The starting design was a nanobody directed at a GNAT family acetyltransferase from Actinomycetaceae. It sat against the target mainly through CDR2 and CDR3, with help from CDR1 and the framework. All structures and binding effects described here came from computation, and none from measurement.

Target sequence: MAIKIVNEASKVVVDGMNRLLPQLSSSATSMSEEDVARFLEQPSTTLFVYTPDDDPDNILGMLTLVVFEIPTGIRAWVEDVVVAEETRGQGAGRQLVDASVEYAHKIGAKTVDLTSRPTREAANRLYRRTGFEQRETNVYRYNC

Starting nanobody: EVQLVESGGGLVQAGGSLRLSCVASGILNDNRPMAWYRQPPGNERDWVATIYLRHLNYADSVKGRFTVSRDNAKNTLYLQMNSLEPEDTATYYCWDFRKQIWGQGTLVTVSS

Residues are numbered sequentially along each chain, not by an antibody scheme. CDR2 covered the target's strand residues V67, E69 and I74 and reached a helix carrying H105, K106 and I107. CDR3 met that helix too, along with the target's I5, N7 and the stretch from L40 to T46. This design served as the first lead.

The first candidate combined R54W and H55R in CDR2 with K99L in CDR3, and it greatly weakened predicted binding. R54 had formed a salt bridge with the target's E69, H55 had hydrogen-bonded to the same glutamate, and the backbone of K99 had bonded to the target's N7. The variant could not be placed reliably. Losing the salt bridge may have mattered, but no single replacement could be blamed.

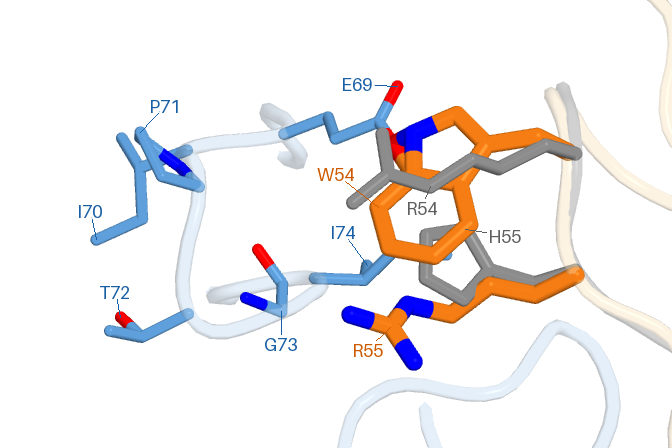
H55R and R54W near the target's E69 to I74, with old side chains in gray, new ones in orange and target residues in blue. Throughout, dashed lines are the polar contacts of just the one model drawn; the text goes by what most predictions agree on, which may be fewer bonds.

For predicted binding, Y52S in CDR2 was harmful. The tyrosine had rested on the target's V67, I74 and I107, a hydrophobic patch joining the strands to the helix. No dependable arrangement emerged with serine, which was presumably too small and polar to cover that patch.

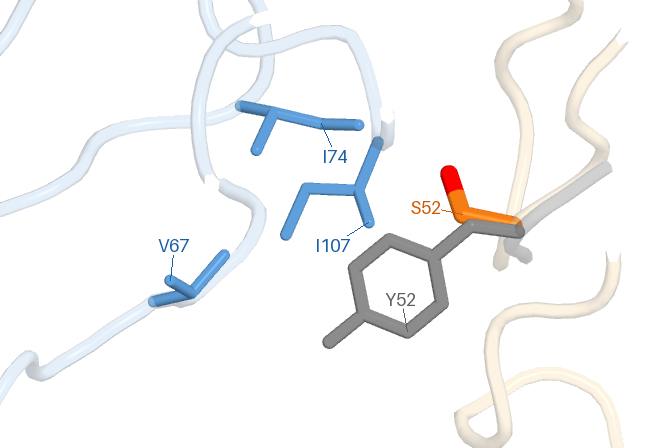
Y52S beside the target's V67, I74 and I107.

R98K in CDR3 brought no real change from the current lead in the model. Arginine had hydrogen-bonded to the target's T46 and to the backbone of L40, Q42, P43 and T45, while its own backbone bonded to N7. Lysine kept only the bonds to Q42 and T45, and the binder's Y52 gained one to the backbone of the target's V67. The full arginine network therefore seemed dispensable.

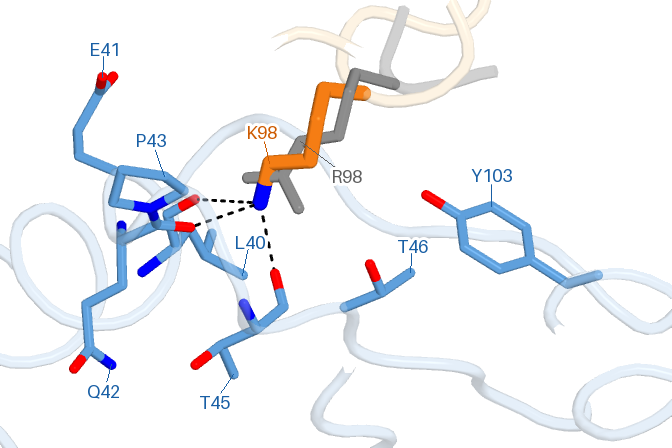
R98K with the target's L40 to P43, T45, T46 and Y103.

K99E left predicted binding essentially unchanged. The backbone bond to the target's N7 gave way to a marginal contact, and the binder's N57 and R98 lost bonds to the target backbone at H105 and Q42. Tolerance of a reversed charge suggested that this lysine had no essential charged partner.

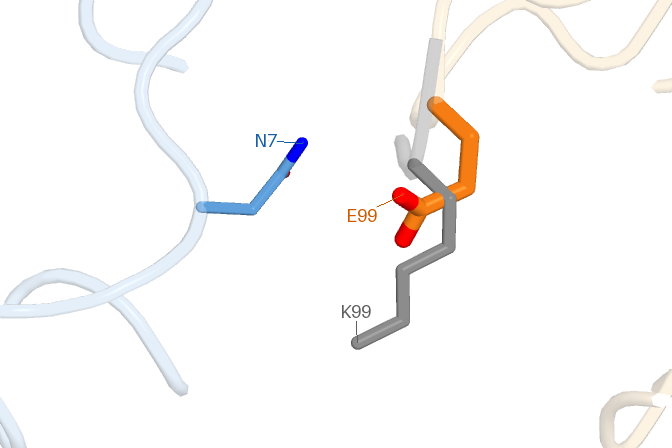
K99E next to the target's N7.

Q100Y in CDR3 was detrimental to modelled binding. Glutamine had lain against the target's strand residue I5, whereas the tyrosine variant yielded no trustworthy complex. A rigid ring may have fitted this spot less well than a slender, flexible chain.

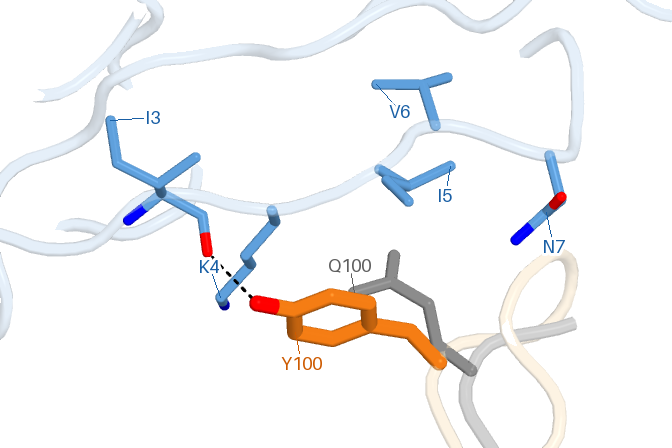
Q100Y alongside the target's I3 to N7.

Y52A was predicted to fall far behind the current lead. Alanine offered only a methyl group where the ring had spanned the target's V67, I74 and I107, and the binder's position became uncertain. Nonpolar character without reach was apparently not enough.

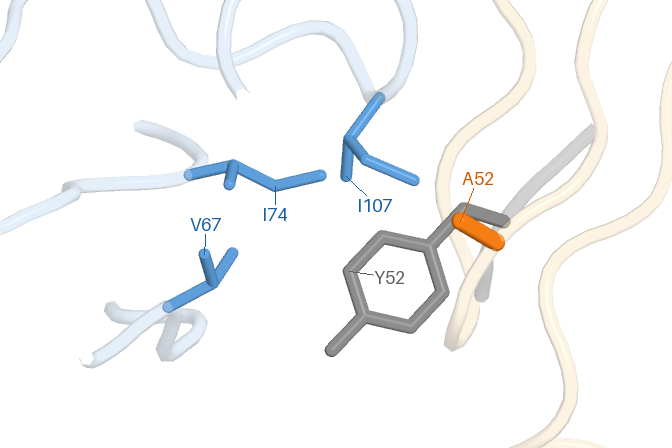
Y52A facing the target's V67, I74 and I107.

Together, T50S, Y52S and R54D in CDR2 weakened computed binding. T50 had touched the target's K106 and I107 and bonded to the K106 backbone. The other replacements removed the aromatic ring and put an acid where arginine had paired with the target's E69. No reliable placement resulted. Since Y52S alone had already cost ground, this said little about the other two.

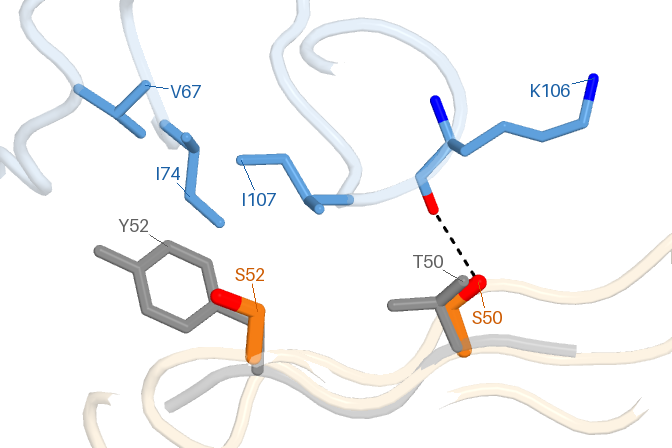
Y52S and T50S near the target's V67, I74, K106 and I107.

For predicted binding, the combination of H55Y, R98K and Q100E was beneficial, and it became the current lead. Like histidine, Y55 hydrogen-bonded to the target's E69 and touched I74, but its larger ring also lay against E69 and G73. E100 retained contact with the target's I5 and added contact with K4 and a bond to the I5 backbone. K98 kept bonds to the target's N7 and T45, while the binder's N57 lost its bond to H105. As R98K alone had been neutral, the gain plausibly came from position 55, position 100 or both, though neither replacement was tried alone.

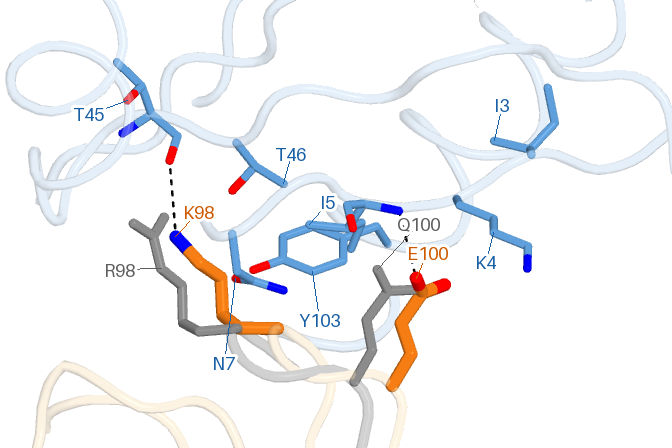
R98K and Q100E among the target's I3, K4, I5, N7, T45, T46 and Y103.

Y52K marked a steep predicted regression from the current lead, and the complex could no longer be modelled with confidence. Lysine had length, but it brought a charge and no flat face to the target's V67, I74 and I107, probably a poor exchange for the ring.

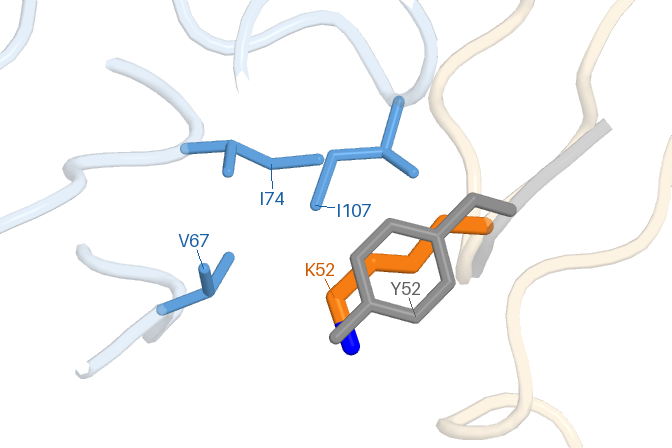
Y52K by the target's V67, I74 and I107.

F97Y in CDR3 left computed binding about where it was. Both rings leaned on the target's Y103, K106 and I107, and the added hydroxyl made no new hydrogen bond.

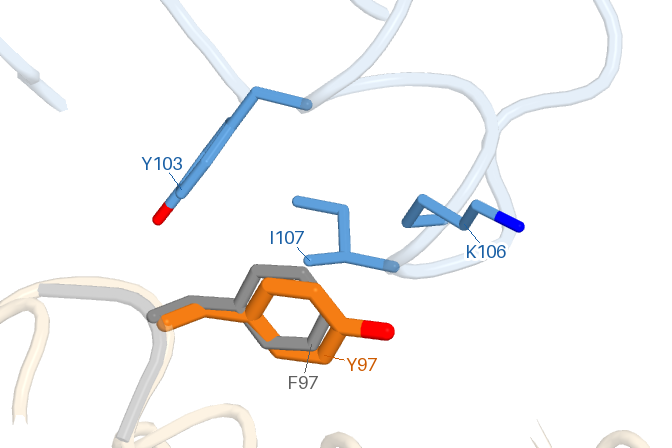
F97Y against the target's Y103, K106 and I107.

Y52D hurt predicted binding. Aspartate still touched the target's I107 but no longer reached V67 or I74. The binder's T50 lost its bond to the K106 backbone, and Y55 lost its packing against the target's E69. The binder's R54 gained contacts with E69 and the I70 backbone, which evidently did not make up for the uncovered hydrophobic patch.

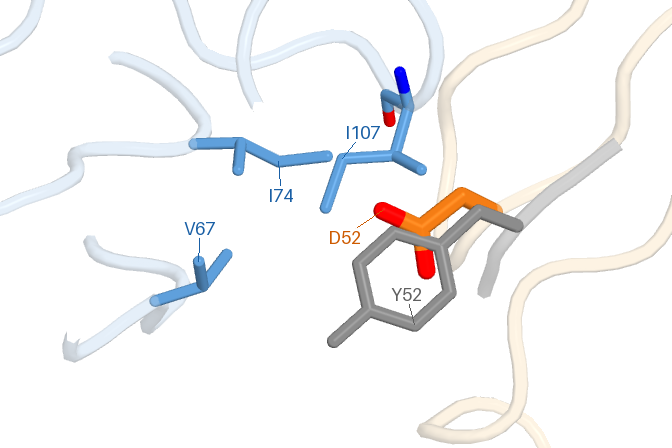
Y52D with the target's V67, I74 and I107.

K99R was a predicted improvement on the current lead and was carried forward. Lysine had rested against the target's N7, which arginine only grazed, and the binder's K98 gained contact with the target's Y103. These small shifts did not clearly explain the gain.

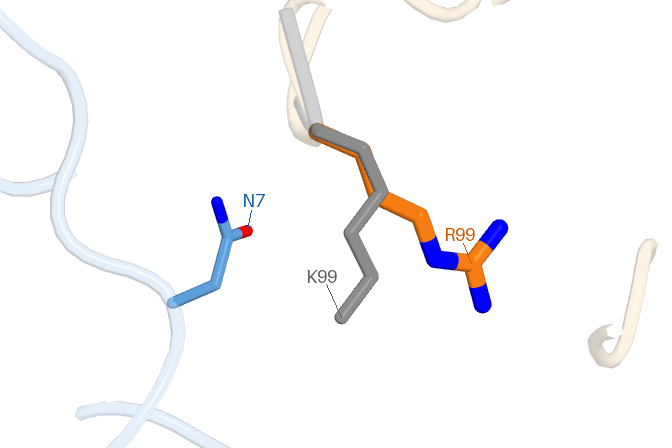
K99R near the target's N7.

F97M strengthened modelled binding and joined the current lead. Methionine kept the contacts with the target's Y103 and I107 but released K106. That lysine now hydrogen-bonded to the binder's framework residue Y37 and touched T50, while N57 regained its bond to the target's H105 backbone. The binder's L53, R54 and K98 lost contacts with the target's I74, P71 and Y103, respectively. A flexible hydrophobic chain may have let the helix settle more favorably than either ring had.

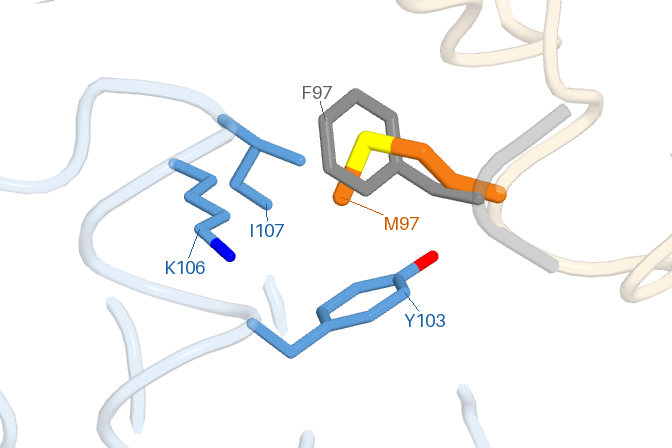
F97M beside the target's Y103, K106 and I107.

For predicted binding, Y52R, M97S and R99Y together were severely harmful, leaving no credible binding geometry. Y52 and M97 had flanked the target's I107, and R99 had only brushed N7. Putting polar side chains at both hydrophobic positions was a likely cause, although the three effects could not be separated.

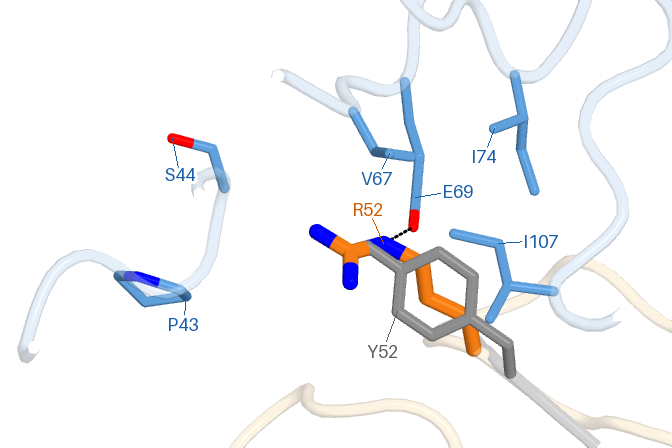
Y52R with the target's P43, S44, V67, E69, I74 and I107.

N31Y in CDR1 performed much like the current lead in the model and was not retained. Asparagine and tyrosine each touched only the target's P43, so the extra bulk found no further partner.

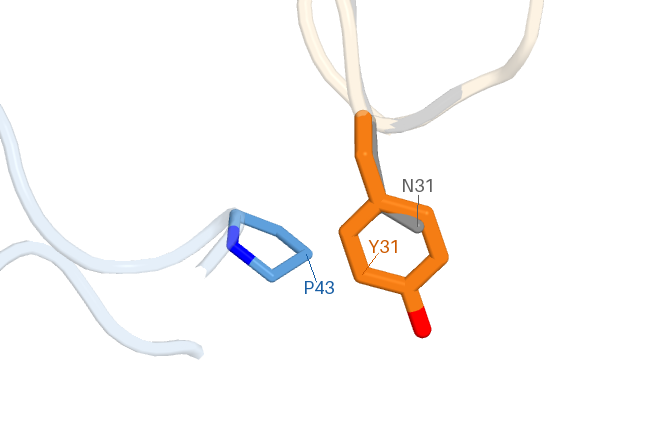
N31Y next to the target's P43.

The best design overall carried H55Y, F97M, R98K, K99R and Q100E. It was predicted to bind far better than the start, although its modelled interface was only moderately confident.

Final nanobody: EVQLVESGGGLVQAGGSLRLSCVASGILNDNRPMAWYRQPPGNERDWVATIYLRYLNYADSVKGRFTVSRDNAKNTLYLQMNSLEPEDTATYYCWDMKREIWGQGTLVTVSS

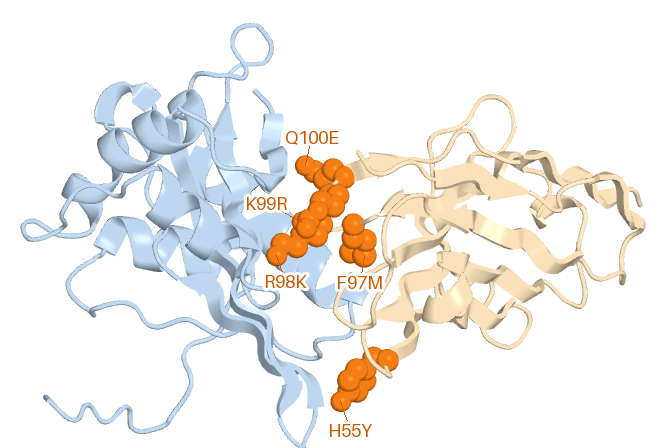
The whole final complex, with the target in pale blue, the binder in pale orange and side chains that differ from the start as orange spheres.

For this target, the predictions favored hydrophobic coverage bordered by polar contacts. The clearest preference was for tyrosine at binder position 52, over the target's V67, I74 and I107. The small or charged residues tried there all fared worse and are the main thing to avoid. At binder position 97, flexible methionine was preferred to either aromatic ring against the target's Y103 and I107, with K106 engaged by the binder's Y37, W47 and T50.

Around that core, the favored design met the target's E69 with a positive charge at 54 and a hydrogen-bonding ring at 55, though neither position was varied alone. Lysine or arginine at 98 served to bond the target backbone near T45, and arginine was preferred at 99 for unclear reasons. At 100, beside the target's K4 and I5, the predictions accommodated glutamine or glutamate and disfavored tyrosine, while a larger residue at 31 offered no advantage.